# Shaping a minibinder against a SnoaL-like protein

The target is a SnoaL-like domain-containing protein from Alphaproteobacteria. The site considered here combines strand and helix residues with several proline-containing loops.

Target sequence: MTMKIAQAVFALILMGTGTALADTKVLDRHGVTIKAGDLEGVMADYAPDAVVVTPPGAMSPTGVFAGKDVRKLFAILTNKENNPAVRTMETRYVKVNADTTIMHWVQHKGTPKQVSGHDVFVIRGGKILFQTVSIDPPKK

Starting binder, 68 residues: SEEDEIFEFDSEEEYKEFISIAENLLKEVDFSPENRKLLEEAVESAKKGGLKRGPNKQVRRLLRFMGL

Computed backbone of the complex, before any changes:
Amino acid sequence: MTMKIAQAVFALILMGTGTALADTKVLDRHGVTIKAGDLEGVMADYAPDAVVVTPPGAMSPTGVFAGKDVRKLFAILTNKENNPAVRTMETRYVKVNADTTIMHWVQHKGTPKQVSGHDVFVIRGGKILFQTVSIDPPKK
Amino acid sequence: SEEDEIFEFDSEEEYKEFISIAENLLKEVDFSPENRKLLEEAVESAKKGGLKRGPNKQVRRLLRFMGL
Repeated sequence: MTMKIAQAVFALILMGTGTALADTKVLDRHGVTIKAGDLEGVMADYAPDAVVVTPPGAMSPTGVFAGKDVRKLFAILTNKENNPAVRTMETRYVKVNADTTIMHWVQHKGTPKQVSGHDVFVIRGGKILFQTVSIDPPKK
Repeated sequence: SEEDEIFEFDSEEEYKEFISIAENLLKEVDFSPENRKLLEEAVESAKKGGLKRGPNKQVRRLLRFMGL
């Protein structure tokens, strides 16, 4: 068994369903376009009626971004001068059903600046319909 | 606690970047009153302390992609 065969088997197991390869491609592209500062590339992967929910009070009072607010959120986040930590981000995916994938992420891993969390994505027809952002809480 | 610990900026560039980003976000983002105050205080602390008073983990988590 070569390393390439083991990697292929591992990728299939992580995906879990027949649409898993397409969903992984969408999320890989999401990471690439965010890191590149490519707002139009990011938005191309979102459905027109997509909703992104972030922690209330962080990026808006409710944390809910819908319609043109999704573009406003990503205009802020794709500005490379606003988002330097994204270059340190490491991710892994967990497919939980046909449409739903969890992206676990960490920034500044292994340093005192480390921040981590997870996003839940609902993807249908190659488009993100719904996303949540969860950020690990500070130590009490 | 470790979450409230003040971190130093690694460079003058990191300091300037934090100030620029944070002030832009205070202008453009509709933070809750509590989080607006948290970020405003972090900016004022950094302006007073320079490289010695970077943002703590709480501030960086508020700004998910801005972890300076």

All structures and effects described here are predictions from a model, and none has been checked by experiment. Each step makes one or more replacements in the current lead, the best binder so far.

## Helix 3 and the binder's N-terminal region

What does Arg60Glu do in helix 3 of the starting design, which has no reliable placement on the target and thus no assignable contacts? This charge reversal is predicted to weaken binding and is dropped. The placement remains uncertain, so contacts cannot explain the loss.

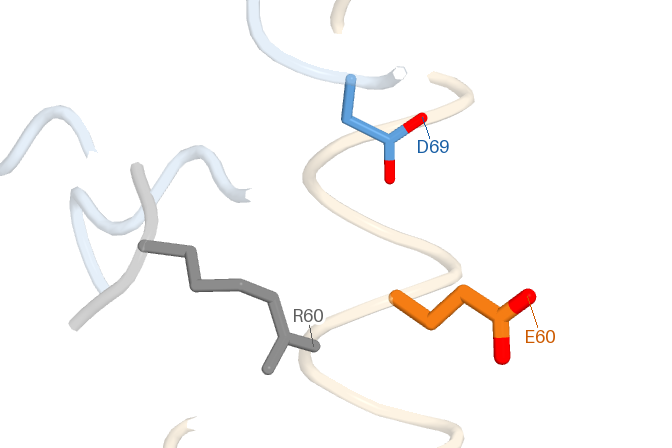
Arg60Glu near target Asp69, with the old binder overlaid on the new pose, the old side chain gray, the new one orange and the target residue blue. Throughout, dashed lines are the polar contacts of just the one model drawn; the description keeps to bonds found in a majority of the models.

How does Glu17Pro/Phe65Ser fare, changing residues in helices 1 and 3 that have no defined partners? The pair is expected to reduce affinity and is set aside. No dependable pose emerges. Proline can disrupt a helix and serine removes hydrophobic bulk, but neither can be singled out.

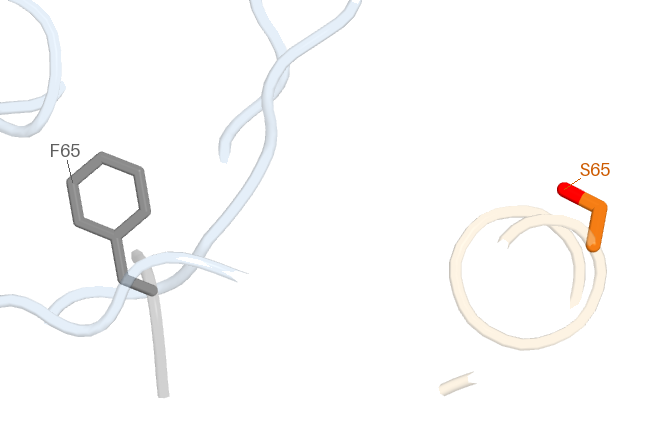
Phe65Ser, with the old binder overlaid on the new pose and no target residue near enough to draw.

What about Arg60Leu, which makes the unplaced arginine hydrophobic? Predicted binding is essentially unchanged, and the starting design remains the current lead. The pose is still unresolved, though losing this positive charge seems less costly than reversing it.

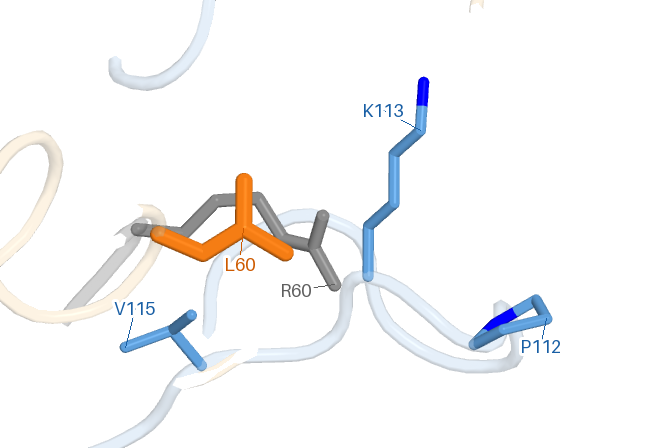
Arg60Leu beside target Pro112, Lys113 and Val115.

Does Glu3Phe matter, at a position in the binder's opening loop with no established contact? Affinity is expected to stay about the same, so the replacement is not kept. The added ring gives the binder no clear position on the target.

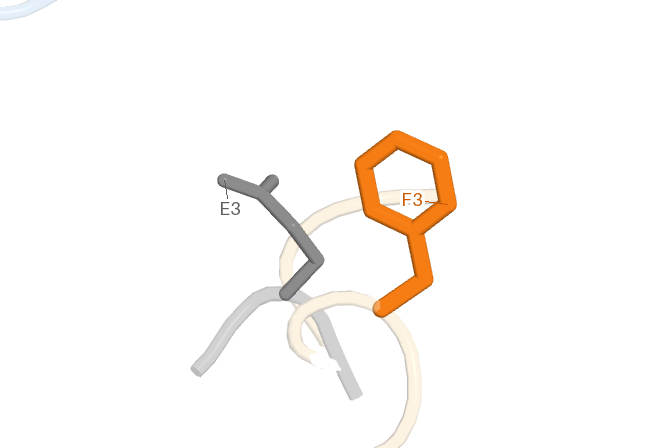
Glu3Phe, with the old binder superimposed on the new pose and no target residue within drawing range.

What follows from Glu2Met/Phe65Tyr, again at loop and helix 3 residues without known partners? There is no appreciable predicted gain or loss, and the current lead stands. With the pose still uncertain, there are no contacts to interpret.

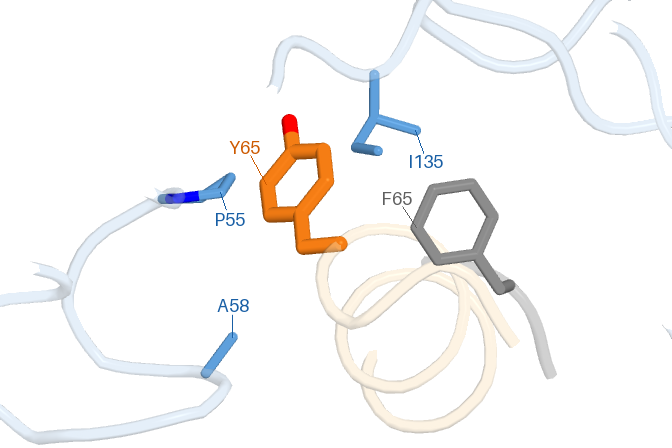
Phe65Tyr near target Pro55, Ala58 and Ile135, with the old binder overlaid on the new pose.

## Binder position 64

What happens with Arg64Phe, which exchanges another unplaced helix 3 arginine for an aromatic residue? It is predicted to strengthen binding greatly and becomes the current lead. The binder now adopts a well-defined pose, with Phe64 against target Pro55, Trp105, Val133 and Ile135 and its backbone hydrogen-bonded to target Gln107. This nonpolar patch probably anchors a ring far better than a charged group, which is costly to bury.

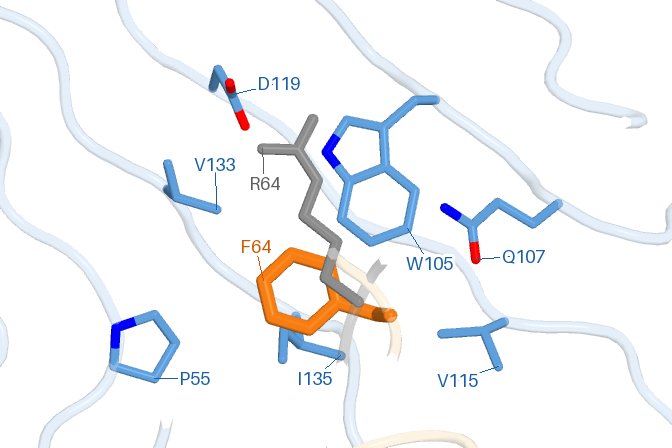
Arg64Phe among target Pro55, Trp105, Gln107, Val133 and Ile135.

How does Phe64Lys fare in place of the ring that meets target Pro55, Trp105, Val133 and Ile135? The result is a large predicted loss, so Phe64 stays. The defined pose disappears, suggesting that lysine, like arginine, is poorly suited to this hydrophobic patch.

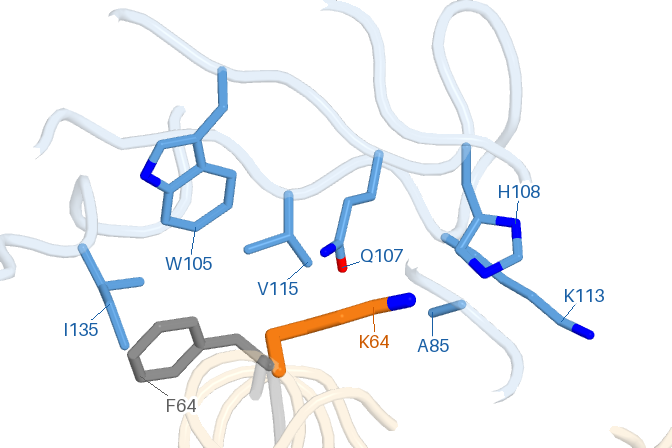
Phe64Lys with target residues including Trp105, Gln107, Val115 and Ile135.

## The contact faces of helices 1 and 3

Binder Ile21 rests against target Asn82 and Pro84, while binder Arg61 lies along target Val115, Pro137 and Pro138 and hydrogen-bonds to the backbone of Asp136. What does Ile21Arg/Arg61Leu do? It is predicted to destabilize the complex severely and is discarded. The binder can no longer be placed reliably. Either a charge at a packing position or a missing hydrogen bond could be responsible, and this step cannot separate them.

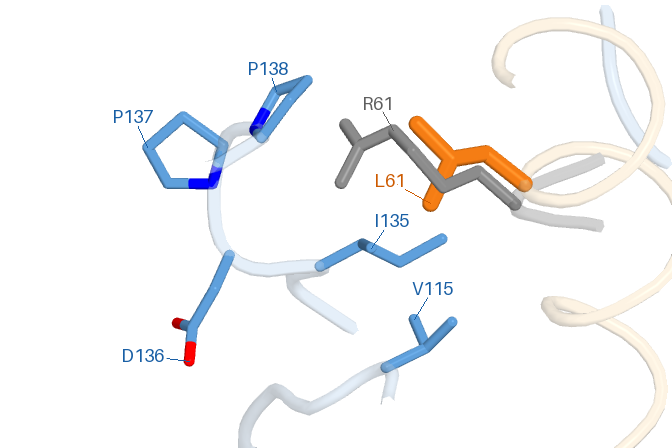
Arg61Leu, from the paired replacement, near target Val115, Ile135, Asp136, Pro137 and Pro138.

What is the effect of Asn24Phe, where the helix 1 asparagine only grazes target Glu81 and Asn82? It is expected to reduce affinity, and Asn24 is retained. The ring does reach target Ile76 and Asn79, but binder Glu28 loses its hydrogen bond to target Asn79. Binder Glu17 also trades its packing and hydrogen bond with target Ala85 for a salt bridge to target Arg87. The added bulk may disturb more than it contributes.

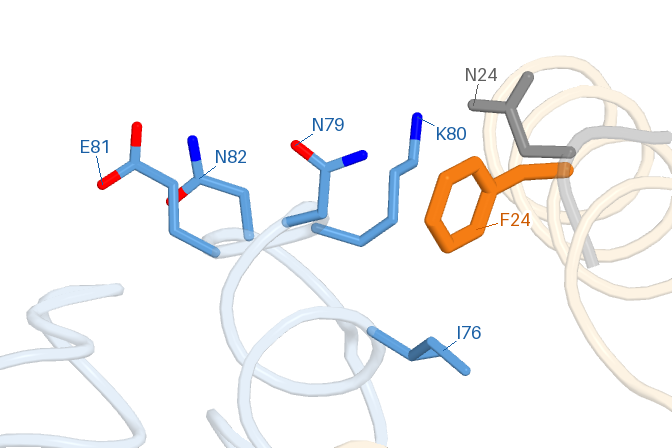
Asn24Phe beside target Ile76, Asn79, Lys80, Glu81 and Asn82.

Binder Glu28 lies against target Ile76 and hydrogen-bonds to target Asn79 and Asn82, so how does Glu28Asn compare? The replacement is predicted to weaken binding and is not adopted. Asn28 merely brushes Ile76 and makes neither bond, probably because it lacks glutamate's reach and charge. Elsewhere, binder Phe7 gains contact with target Lys113, while binder Glu17 and Met66 lose their packing against target Ala85 and Leu77, respectively.

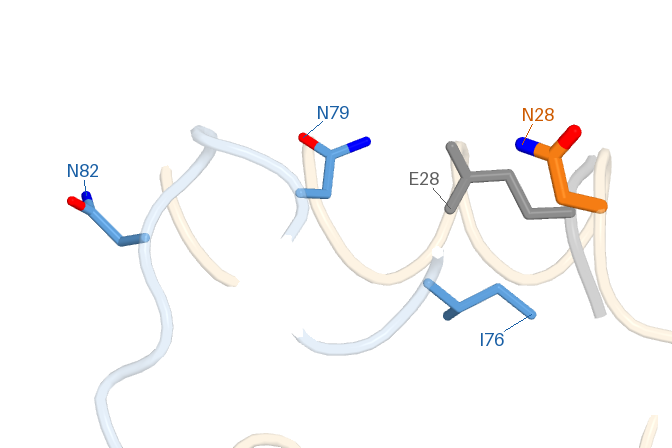
Glu28Asn facing target Ile76, Asn79 and Asn82.

What does Arg61Leu do alone, given the arginine's contacts with target Val115, Asp136, Pro137 and Pro138? A large predicted loss leaves the current lead in place. Leucine still touches Val115 and Pro138, but gives up Pro137 and the hydrogen bond to the Asp136 backbone. New contacts, including binder Lys57 against target Pro138, do not compensate. Arginine likely suits this spot because it combines a long packing surface with a hydrogen-bonding tip.

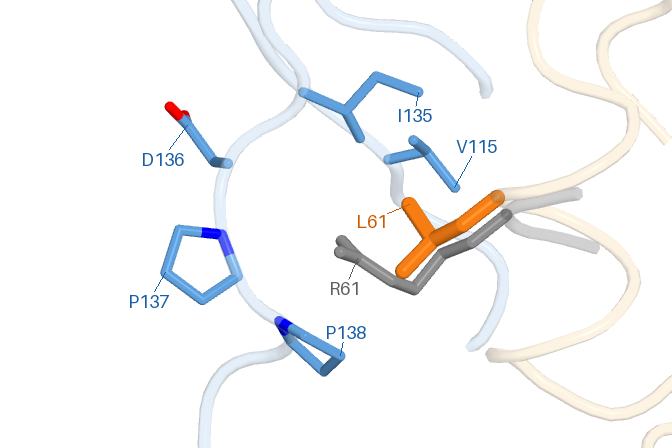
Arg61Leu alone, with target Val115, Ile135, Asp136, Pro137 and Pro138.

## The end of helix 3 and the loop after helix 1

Binder Ser32 shares a backbone hydrogen bond with target Gly57, and binder Met66 touches target Leu77 and Asn82. What comes of Ser32Thr/Met66Phe? The pair is expected to enhance affinity greatly and joins Phe64 in the current lead. Thr32 sits against target Pro61, while Phe66 keeps methionine's partners and adds target Met59 and Ile76. The backbone of binder Phe65 gains a hydrogen bond to target Arg87, although binder Phe31 and Leu62 leave target Ala58. Broader hydrophobic coverage is a plausible reason, but the gain belongs to the two replacements together.

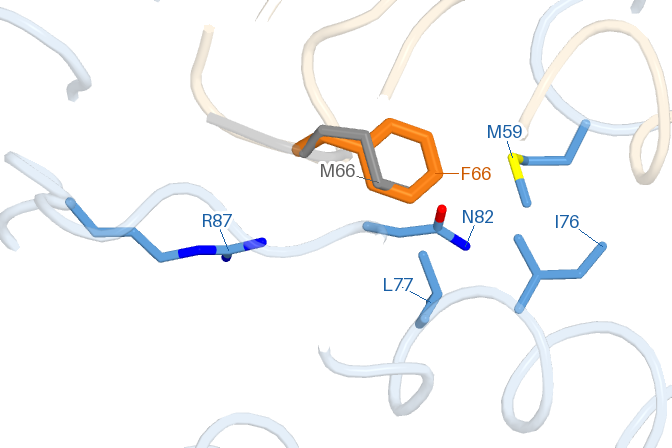
Met66Phe among target Met59, Ile76, Leu77, Asn82 and Arg87.

How does Phe65Glu fare where the ring contacts target Thr54, Met59, Leu77 and Val133? It is predicted to weaken binding sharply, so Phe65 remains. Glutamate keeps only Met59 and Leu77, and binder Arg61 loses its packing against target Ile135 and Pro138. A carboxylate probably pays heavily for shedding water in these largely nonpolar surroundings.

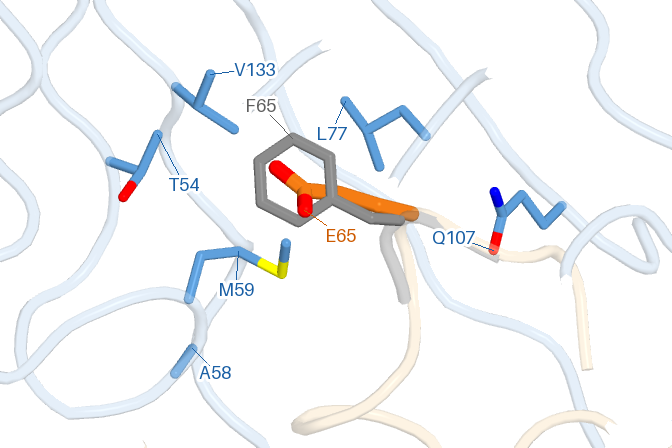
Phe65Glu with target residues including Thr54, Met59, Leu77 and Val133.

What about Phe66Leu, which puts an aliphatic side chain where the ring spans target Met59, Ile76, Leu77 and Asn82? The predicted loss is large, and Phe66 is kept. Leucine touches only target Pro84. Binder Thr32 leaves target Pro61, and the backbone bond from binder Phe65 to target Arg87 disappears. Hydrophobicity alone appears insufficient here, with the ring's size and shape likely mattering too.

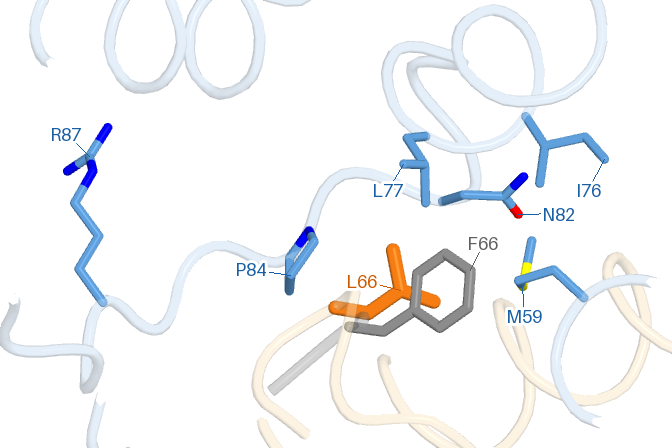
Phe66Leu near target Met59, Ile76, Leu77, Asn82, Pro84 and Arg87.

## Along helix 3

Binder Arg60 lies against target Lys113, bringing like charges close together. What does Arg60Asp do? It is expected to reduce affinity greatly and is rejected. The pose becomes uncertain, so contacts do not explain why an apparently complementary charge fares badly. Aspartate's poor fit in helices may contribute, but the earlier loss with glutamate suggests that negative charge itself is unfavorable here.

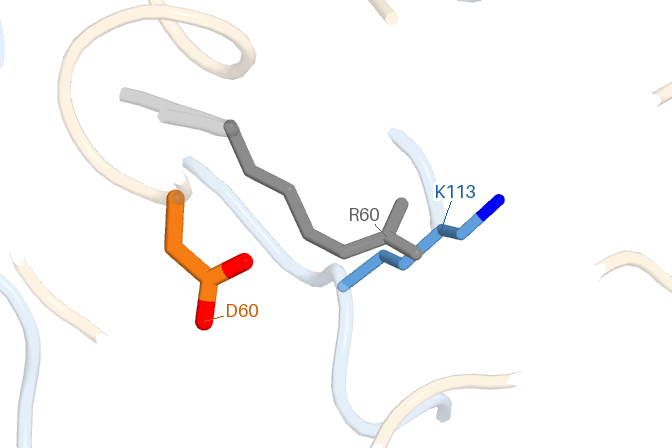
Arg60Asp beside target Lys113.

How does Phe64Ile compare with the ring lying on target Pro55, Trp105, Val133 and Ile135? It is predicted to destabilize the complex strongly, leaving the current lead unchanged. Isoleucine retains Trp105, Ile135 and the backbone bond to target Gln107, and adds target Val115, but misses Pro55 and Val133. Binder Arg61 also loses its hold on target Asp136 and Pro137. The smaller, branched side chain apparently cannot span the whole patch.

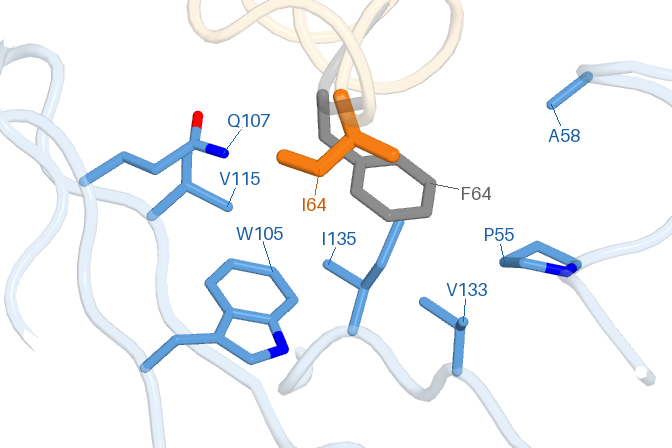
Phe64Ile among target Pro55, Trp105, Gln107, Val115, Val133 and Ile135.

## The N-terminal edge of the binder

Binder Glu3 touches target Pro138, and binder Glu14 forms a salt bridge with target Lys113. What results from Glu3Thr/Glu14Met? The pair brings a large predicted loss and is not carried forward. Neither new residue keeps a steady target contact, and other interactions lapse, including the hydrogen bond from binder Glu17 to the target Ala85 backbone. Losing the salt bridge may matter, but the two replacements' effects cannot be separated.

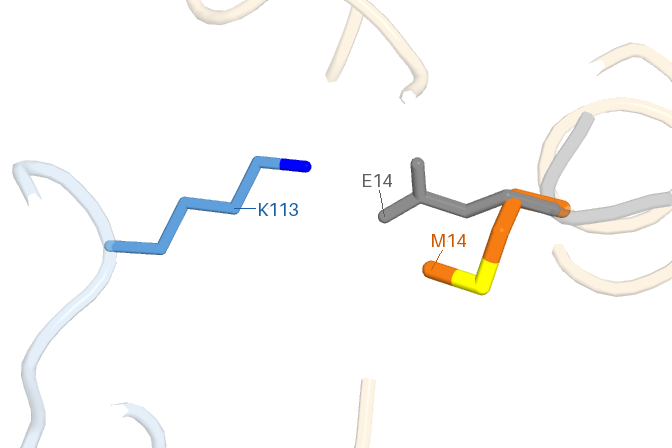
Glu14Met beside target Lys113.

## The whole interface

The best design overall is Ser32Thr/Arg64Phe/Met66Phe, with a well-defined modelled interface and a large predicted gain over the start.

Final sequence: SEEDEIFEFDSEEEYKEFISIAENLLKEVDFTPENRKLLEEAVESAKKGGLKRGPNKQVRRLLFFFGL

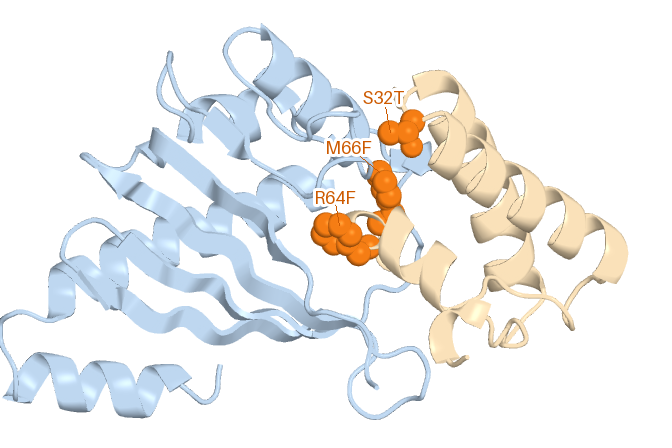
The final complex, with the target pale blue, the binder pale orange and the Ser32Thr/Arg64Phe/Met66Phe side chains as orange spheres.

The predictions favor an aromatic cluster at the end of binder helix 3. Phe64 covers target Pro55, Trp105, Val133 and Ile135, Phe65 meets target Thr54, Met59, Leu77 and Val133, and Phe66 spans target Met59, Ile76, Leu77 and Asn82. Binder Thr32 accompanies this cluster, though its separate contribution is unknown.

Around the rings, the predictions favor long polar side chains: binder Arg61 to reach the target Asp136 backbone, and binder Glu28 to bond with target Asn79 and Asn82. Binder Glu14, paired with target Lys113, may also be worth preserving. They disfavor charge at binder positions 64 and 65, smaller aliphatic substitutes for the rings at 64 and 66, an acidic residue at 60, and a bulky ring at 24.